The target is the AB hydrolase-1 domain-containing protein from *Conyzicola*, shown here as a sequence that may be only one domain of it. Alpha/beta hydrolases are a large family of enzymes that share a common fold.

Target sequence: MPELPATTWGDPRAARRALLVHGLTSSGATWWRVGDSLAKAGWHVTAVDLRGNGDAPVADGYAFADYAGDLPGSGWDAVVGHSLGGAVATVAALRAGFTRRLVLLDPALVLPSAELDGLLAGELGELGLDEAGFRELRPAWHPLDVSHKATATAKATADMVTRTIAHNTPWDVLDDARRLAVPTLLVGGDHAVYSMLPTATADELVAANPLIDYRVIEGSGHSPHRDRPDETLALLREWLG

The binder is a 77-residue helical minibinder, and the design it starts from is this one.

Starting binder: MDDRRELLERVRRLIREMLEALRRRGSPGNKHLIRFFEKVLRAFDNNGGDSPDVFRRFGFSEDTIEFLERMLERLRR

This is the structural model for those sequences.
């Protein structure tokens, strides 16, 4: 199996290893701040480019299981997934021994059909943006968040976005999330701004699985690590120890 | 079979129709999607319209085309 392209931070001999899994039209490089922060806390961090994103080749399948099957290694001390990467990480974590802990940043665990139309429209609109366009759209983002997102988006295709939606319709991994056997933190965006994680969904998961905790980053939209980086990093450091 | 030429013409027509429908609605939230479709049409024009590079760069599979066709139907309501 070809190894996914990856960006790394920290000492490769560090005792604790983390895997970071991005969302649609992003890449391993978009994790720069989380990767740097965890490395400074003594982690070796790996952030992959998922199939059809970044420098990874396109593929024929884009089901969550296809994405999850590409993820390298096992025995991760932590896996952090964002959006699509949250759904992918959930599926991967069902494999015994894949990771000891799981953090899901505004994960796309269940999306009604009407929200999939909106997701497609938003993602297609972003494919047309260059760096200046992203700076206009996200004026509060750090320049490196803008730069890395613009670079990753320029490498993405409408087909990868659309097939990801089509191959995962209905978009629902709640049964997988209920079965998670490792401590899991759900980190939601603020619904006053935007979140793909409905409060009712998060509450149901917490009630169904004692290993799942739920936190909201106030003022964050869909990307807590970009929208409220200090708060998100503090939460990660607290929870991951 | 000459399915690729038919596919490229179908895609070009679809993108043109999507762009027209989005402009007719005039919603400010469609600004970036309009710019995306304008970029696609320019790529067709710059590459002679029958270019494999345009197809690969924007990735218009049958799945994608059918999804966009459904979106076009909703935009016209």
């Amino acid at each position: 199996m070809p190894e996914l392209p990856a960006t790394t931070w920290g000492d490769p001999r560090a005792a604790r290893r983390a895997l970071l899994v991005h969302g649609l039209t992003s890449s391993g490089a978009t994790w720069w701040r989380v990767g740097d922060s965890l490395a400074k806390a003594g982690w070796h961090v790996t952030a992959v480019d998922l199939r059809g994103n970044g420098d990874a080749p396109v593929a024929d399948g884009y089901a969550f299981a296809d994405y999850a099957g590409d993820l390298p290694g096992s025995g991760w001390d932590a896996v952090v997934g964002h959006s699509l990467g949250g759904a992918v990480a959930t599926v991967a974590a069902l494999r015994a021994g894949f990771t000891r802990r799981l953090v899901l940043l505004d994960p796309a665990l269940v999306l009604p059909s009407a929200e999939l139309d909106g997701l497609l429209a938003g993602e297609l609109g972003e494919l047309g943006l260059d760096e200046a366009g992203f700076r206009e759209l996200r004026p509060a983002w750090h320049p490196l968040d803008v730069s890395h997102k613009a670079t990753a988006t320029a490498k993405a295709t409408a087909d990868m976005v659309t097939r990801t939606i089509a191959h995962n319709t209905p978009w629902d991994v709640l049964d997988d999330a209920r079965r998670l056997a490792v401590p899991t933190l759900l980190v939601g965006g603020d619904h006053a701004v935007y979140s793909m994680l409905p409060t009712a969904t998060a509450d149901e998961l917490v009630a169904a699985n004692p290993l799942i905790d739920y936190r909201v980053i106030e003022g964050s939209g869909h990307s807590p690590h970009r929208d409220r980086p200090d708060e998100t990093l503090a939460l990660l450091r607290e929870w991951l120890g | 079979m000459d399915d690729r030429r038919e596919l490229l013409e179908r895609v070009r027509r679809l993108i043109r129709e999507m762009l027209e429908a989005l402009r007719r609605r005039g919603s400010p939230g469609n600004k970036h999607l309009i710019r995306f479709f304008e970029k696609v049409l320019r790529a067709f024009d710059n590459n002679g319209g029958d270019s494999p590079d345009v197809f690969r760069r924007f990735g218009f599979s049958e799945d994608t085309i059918e999804f966009l066709e459904r979106m076009l139907e909703r935009l016209r309501r």

The site on the target is mostly helical. Leu120, Ala121, Leu124, Leu127 and Ile165 give it a greasy surface, Gly125 and Gly128 leave room close to the backbone, and Asp117, Asp159 and Arg163 supply charge. In the starting model, the binder's second helix lays His32, Leu33 and Phe36 against the target's Ala121 to Leu129 stretch and Ala158. The binder's Ser61, in a loop, and Asp63, Thr64, Phe67 and Arg74, on its fourth helix, cover Asp117, Leu120 and the Asp159 to His167 region. Every structure and every effect described here comes from computation, and no experiment has checked any of them. Each mutant changes the incumbent, meaning the best design so far.

The first mutant carries glycine 59 to arginine, in the loop before the binder's fourth helix. It is predicted to leave binding about unchanged, so the starting design remains the incumbent. Gly59 has only slight contact with the target's Asp159, whereas Arg59 forms a salt bridge with it. The new side chain also sits close to the target's Arg163, and repulsion between the two positive charges may offset the gain.

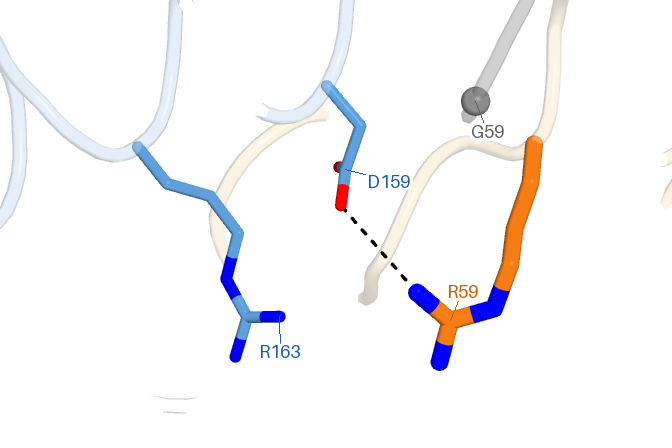
Glycine 59 to arginine, with the old side chain in gray, the new one in orange and the target's Asp159 and Arg163 in blue. Throughout, dashed lines are the polar contacts of just the one model drawn; a bond that most other predictions lack is treated as absent in the text.

Next comes aspartate 63 to glutamate, on the binder's fourth helix. This mutation is predicted to strengthen binding by a large margin, and the mutant becomes the incumbent. Both side chains form a salt bridge with the target's Arg163 and a hydrogen bond to its His167. The charge is the same, so the extra length of glutamate may simply suit this spot better. Nearby, the binder's Phe67 also gains contact with Ala166, and its Arg74 with Asp117.

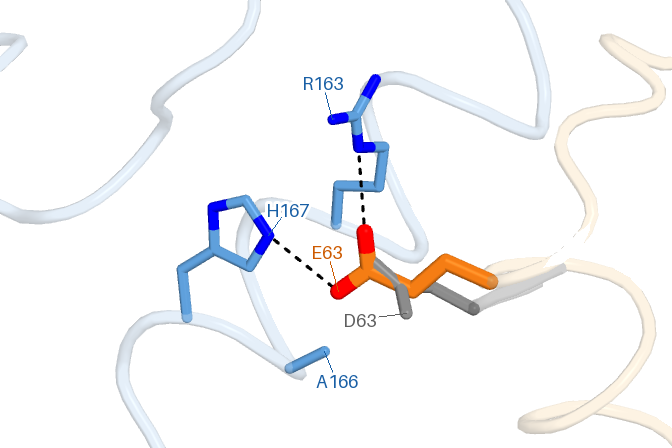
Aspartate 63 to glutamate, beside the target's Arg163, Ala166 and His167.

In the following mutant the mutation is serine 61 to glutamine, in the loop. It is predicted to weaken binding, and the incumbent stays. The side chain of Ser61 hydrogen-bonds to the target's Asp159. With Gln61, the side chain only lies against Asp159, and the hydrogen bond comes from the binder's backbone instead. Glutamine's greater bulk may be a poor fit here.

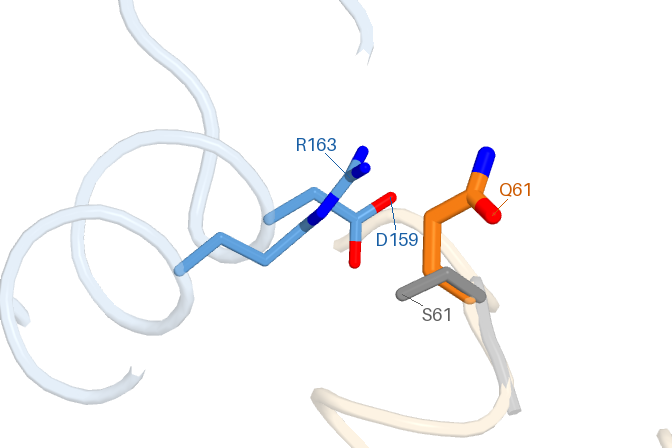
Serine 61 to glutamine, facing the target's Asp159 and Arg163.

Phenylalanine 36 to alanine, on the second helix, is predicted to weaken binding severely and is not kept. Phe36 rests against the target's Leu124, Leu127 and Gly128. The model of the alanine mutant is too uncertain for its contacts to be read, but losing a large aromatic side chain from a greasy surface is a likely cause.

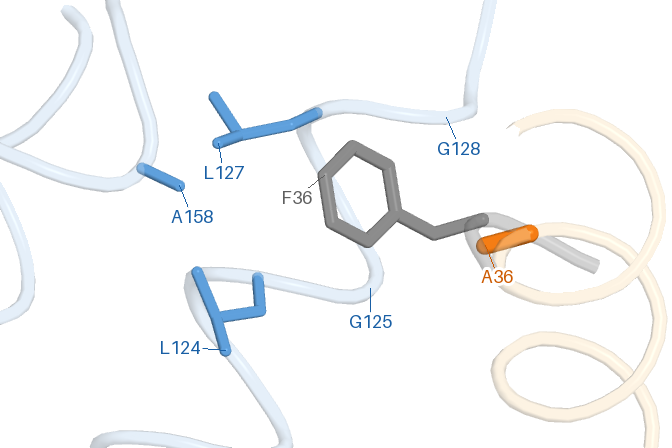
Phenylalanine 36 to alanine, with the mutant laid onto the earlier design's pose, near the target's Leu124, Gly125, Leu127, Gly128 and Ala158.

Phenylalanine 58 to tyrosine is on the short third helix. The mutant is predicted to bind more weakly than the incumbent, which is retained. Phe58 only grazes the target's Ala158 and Asp159, and Tyr58 keeps no lasting contact at all. So small a change at the interface does not really account for the result.

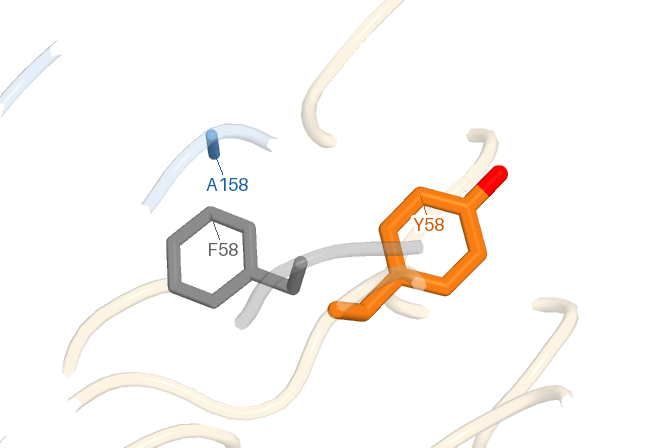
Phenylalanine 58 to tyrosine, next to the target's Ala158.

Methionine 71 to phenylalanine, on the fourth helix, is predicted to strengthen binding, and this mutant takes over as the incumbent. Met71 lies against the target's Leu120 and Ala121; Phe71 keeps Leu120 and reaches Asp117 in place of Ala121. A broad aromatic side chain probably suits the greasy Leu120. The model also shows new backbone-to-backbone hydrogen bonds from the binder's Phe58 to Ala158 and from its Gly59 to Asp159, while Glu63 now packs against Arg163 as well, so the benefit may not all arise at position 71.

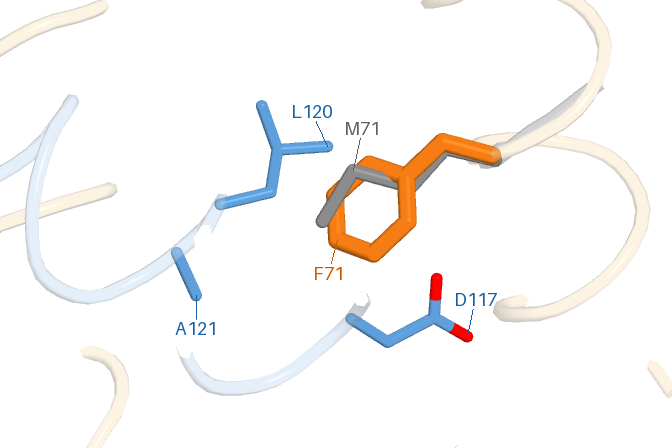
Methionine 71 to phenylalanine, over the target's Asp117, Leu120 and Ala121.

Arginine 74 to lysine, further along the same helix, is predicted to make little difference, and the incumbent is unchanged. Arg74 both packs against the target's Asp117 and forms a salt bridge with it. Lys74 gives up the packing but keeps the salt bridge, which suggests that a positive charge is the main requirement.

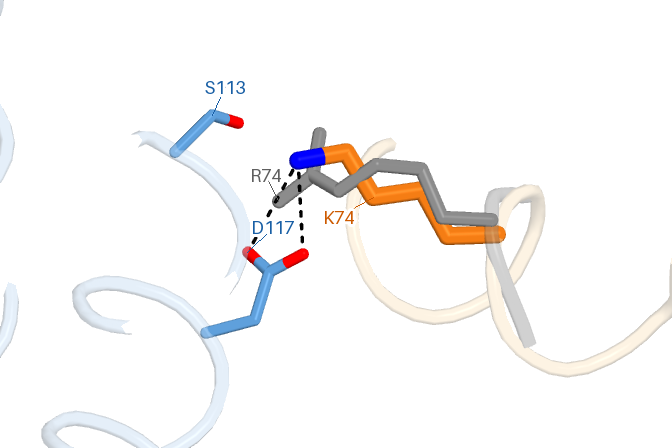
Arginine 74 to lysine, with the target's Ser113 and Asp117.

For histidine 32 to asparagine, on the second helix, predicted binding is again about level with the incumbent, which stays in place. His32 touches the target's Gly125 and Leu129, while the smaller Asn32 touches Gly125 alone. The contact with Leu129 therefore seems to contribute little.

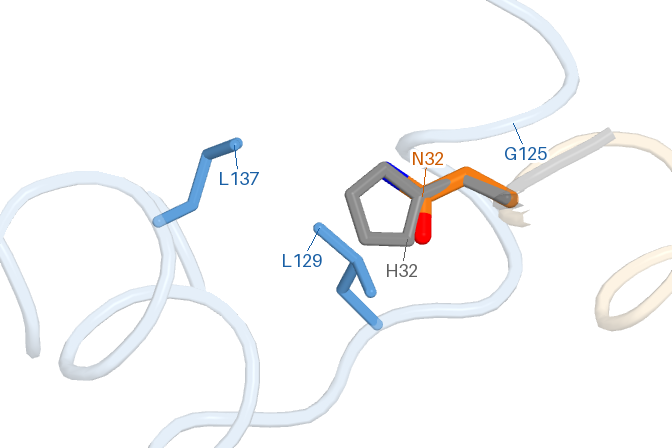
Histidine 32 to asparagine, near the target's Gly125, Leu129 and Leu137.

Another mutant revisits the fourth helix with glutamate 63 to methionine. The mutation is predicted to weaken binding, and the incumbent holds. Glu63 packs against the target's Arg163, forms a salt bridge with it and hydrogen-bonds to His167; Met63 retains only the packing. Methionine carries no charge to pair with arginine, a probable reason for the loss. The binder's Leu68 also loses its contacts with Leu120 and Thr162.

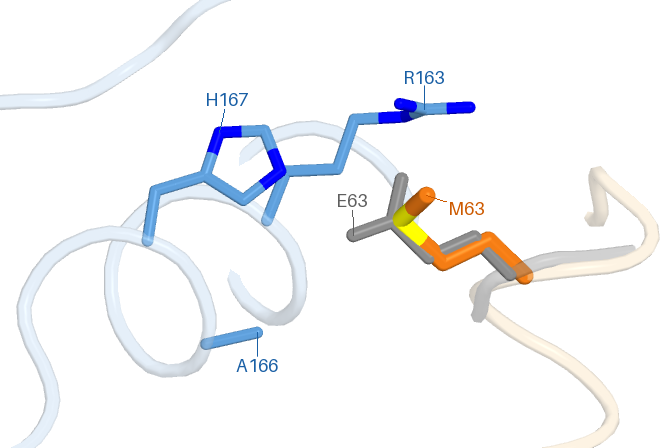
Glutamate 63 to methionine, beside the target's Arg163, Ala166 and His167.

Serine 61 to aspartate puts a negative charge in the loop. It is predicted to weaken binding severely, so the incumbent is kept. The hydrogen bond from Ser61 to the target's Asp159 disappears, and Asp61 forms a salt bridge with Arg163 instead. Placing a second negative charge near Asp159 may cost more than that salt bridge returns. The surroundings shift too: the backbone hydrogen bonds from the binder's Phe58 and Gly59 are lost, as is Glu63's packing on Arg163, although Arg57 gains a backbone hydrogen bond with Ala158, and Leu33 and Phe58 gain packing.

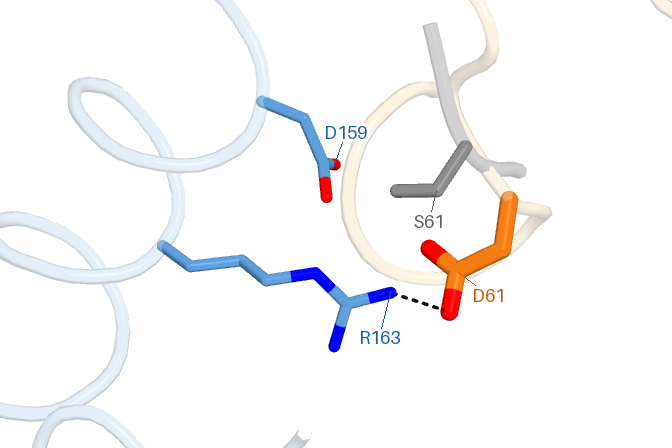
Serine 61 to aspartate, facing the target's Asp159 and Arg163.

Glutamate 63 to asparagine is predicted to weaken binding and is not carried forward. Asn63 keeps only a slight touch on the target's Arg163, without the salt bridge or the hydrogen bond to His167. It is both shorter than glutamate and uncharged, and the missing charge is again a likely cause. The binder's Leu68 also loses contact with Leu120.

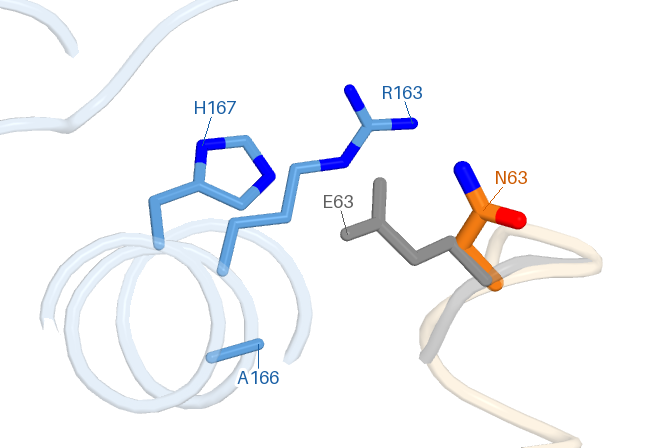
Glutamate 63 to asparagine, beside the target's Arg163, Ala166 and His167.

Leucine 68 to lysine, also on the fourth helix, is predicted to weaken binding severely, leaving the incumbent as it is. Leu68 packs against the target's Leu120 and Thr162. Lys68 instead hydrogen-bonds to the backbone of Leu127, and the binder settles in a different pose. A charged side chain is probably unwelcome against Leu120, though the shift in pose prevents a clean comparison.

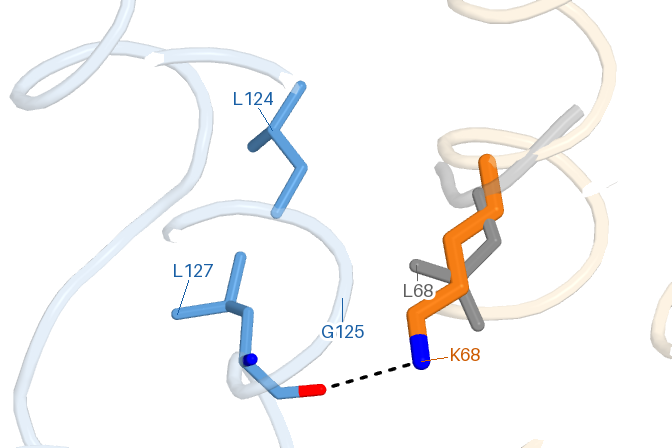
Leucine 68 to lysine, with the old binder laid onto the new pose, near the target's Leu124, Gly125 and Leu127.

Phenylalanine 71 to arginine is predicted to weaken binding severely, and the incumbent survives. Both side chains lie against the target's Asp117 and Leu120, so the list of contacts at this position does not explain the drop. Swapping a greasy ring for a charged chain beside Leu120 may be part of it, and the binder's Leu68 loses its own contact with Leu120.

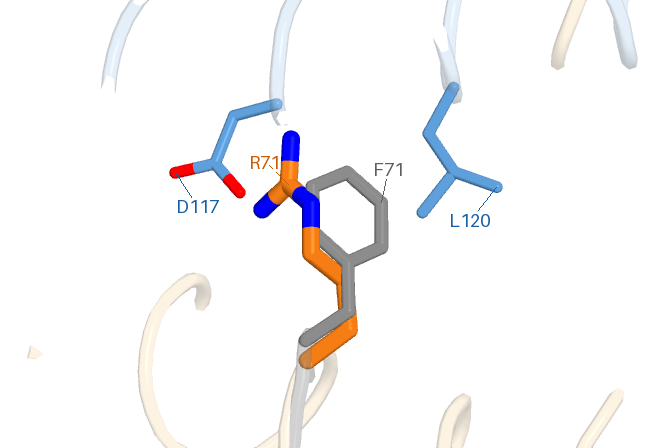
Phenylalanine 71 to arginine, over the target's Asp117 and Leu120.

With phenylalanine 58 to methionine, on the third helix, binding is predicted to weaken, and the incumbent remains. The backbone hydrogen bond between Phe58 and the target's Ala158 is lost, and Met58 only brushes Thr157, Ala158 and Asp159. Losing that hydrogen bond may contribute, but why the side chain should matter is not clear from the contacts.

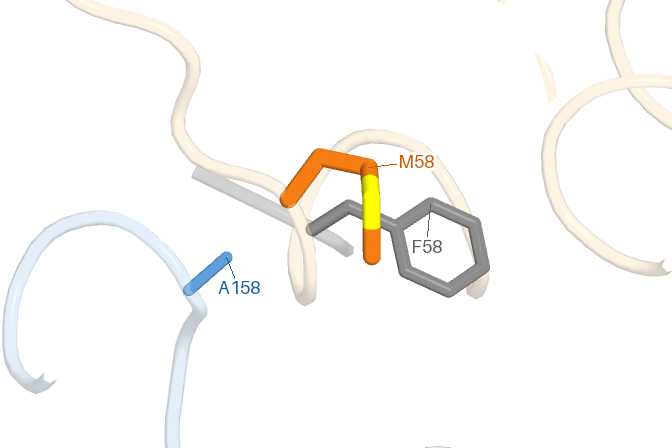
Phenylalanine 58 to methionine, next to the target's Ala158.

Phenylalanine 36 to tyrosine, on the second helix, is predicted to strengthen binding, and the mutant becomes the incumbent. Tyr36 lies against the same target residues as Phe36: Leu124, Leu127 and Gly128. It keeps the aromatic ring, but no new contact at this position explains the gain. Elsewhere, the backbone of the binder's Ser61 gains a hydrogen bond to Asp159 and Thr64 gains contact with Ala158, while Leu68 loses Leu120 and Thr162.

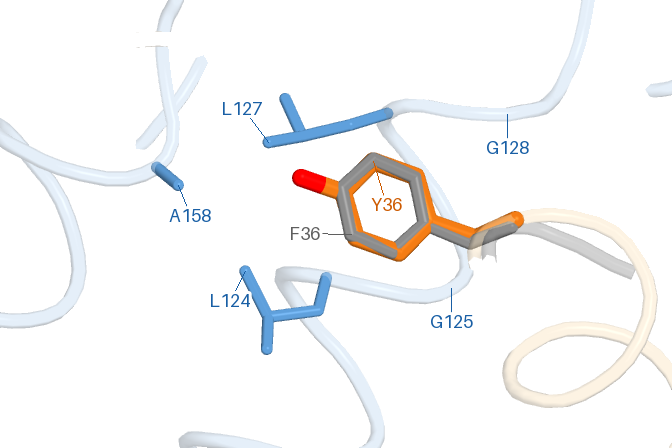
Phenylalanine 36 to tyrosine, near the target's Leu124, Gly125, Leu127, Gly128 and Ala158.

That mutant is the best design overall. It differs from the starting binder by aspartate 63 to glutamate, methionine 71 to phenylalanine and phenylalanine 36 to tyrosine, and its predicted binding is far stronger.

Best binder: MDDRRELLERVRRLIREMLEALRRRGSPGNKHLIRYFEKVLRAFDNNGGDSPDVFRRFGFSEETIEFLERFLERLRR

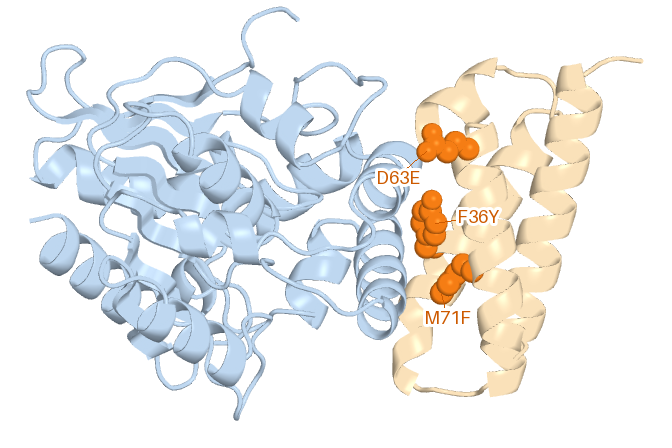
The whole complex, with the target in pale blue, the binder in pale orange and the side chains that differ from the start as orange spheres.

The predictions favor a binder that covers the greasy surface and answers the charges around it. Position 36 wants a large aromatic side chain against Leu124, Leu127 and Gly128: tyrosine is favored over phenylalanine, and alanine is to be avoided. Position 71 favors phenylalanine over methionine beside Leu120, and arginine does badly there. Position 68 does poorly with lysine, but leucine's own contacts vanish from the best model, so their value is uncertain.

Position 63 calls for a negative charge facing Arg163, with glutamate favored over the shorter aspartate and both neutral replacements weaker. At position 74, arginine and lysine serve about equally well opposite Asp117. Position 61 favors a small, polar serine near Asp159, since glutamine is weaker and aspartate much weaker. Position 58 favors phenylalanine over tyrosine and methionine, for reasons the contacts leave open. Positions 32 and 59 appear tolerant of the single change tried at each, so they offer less to gain from those swaps.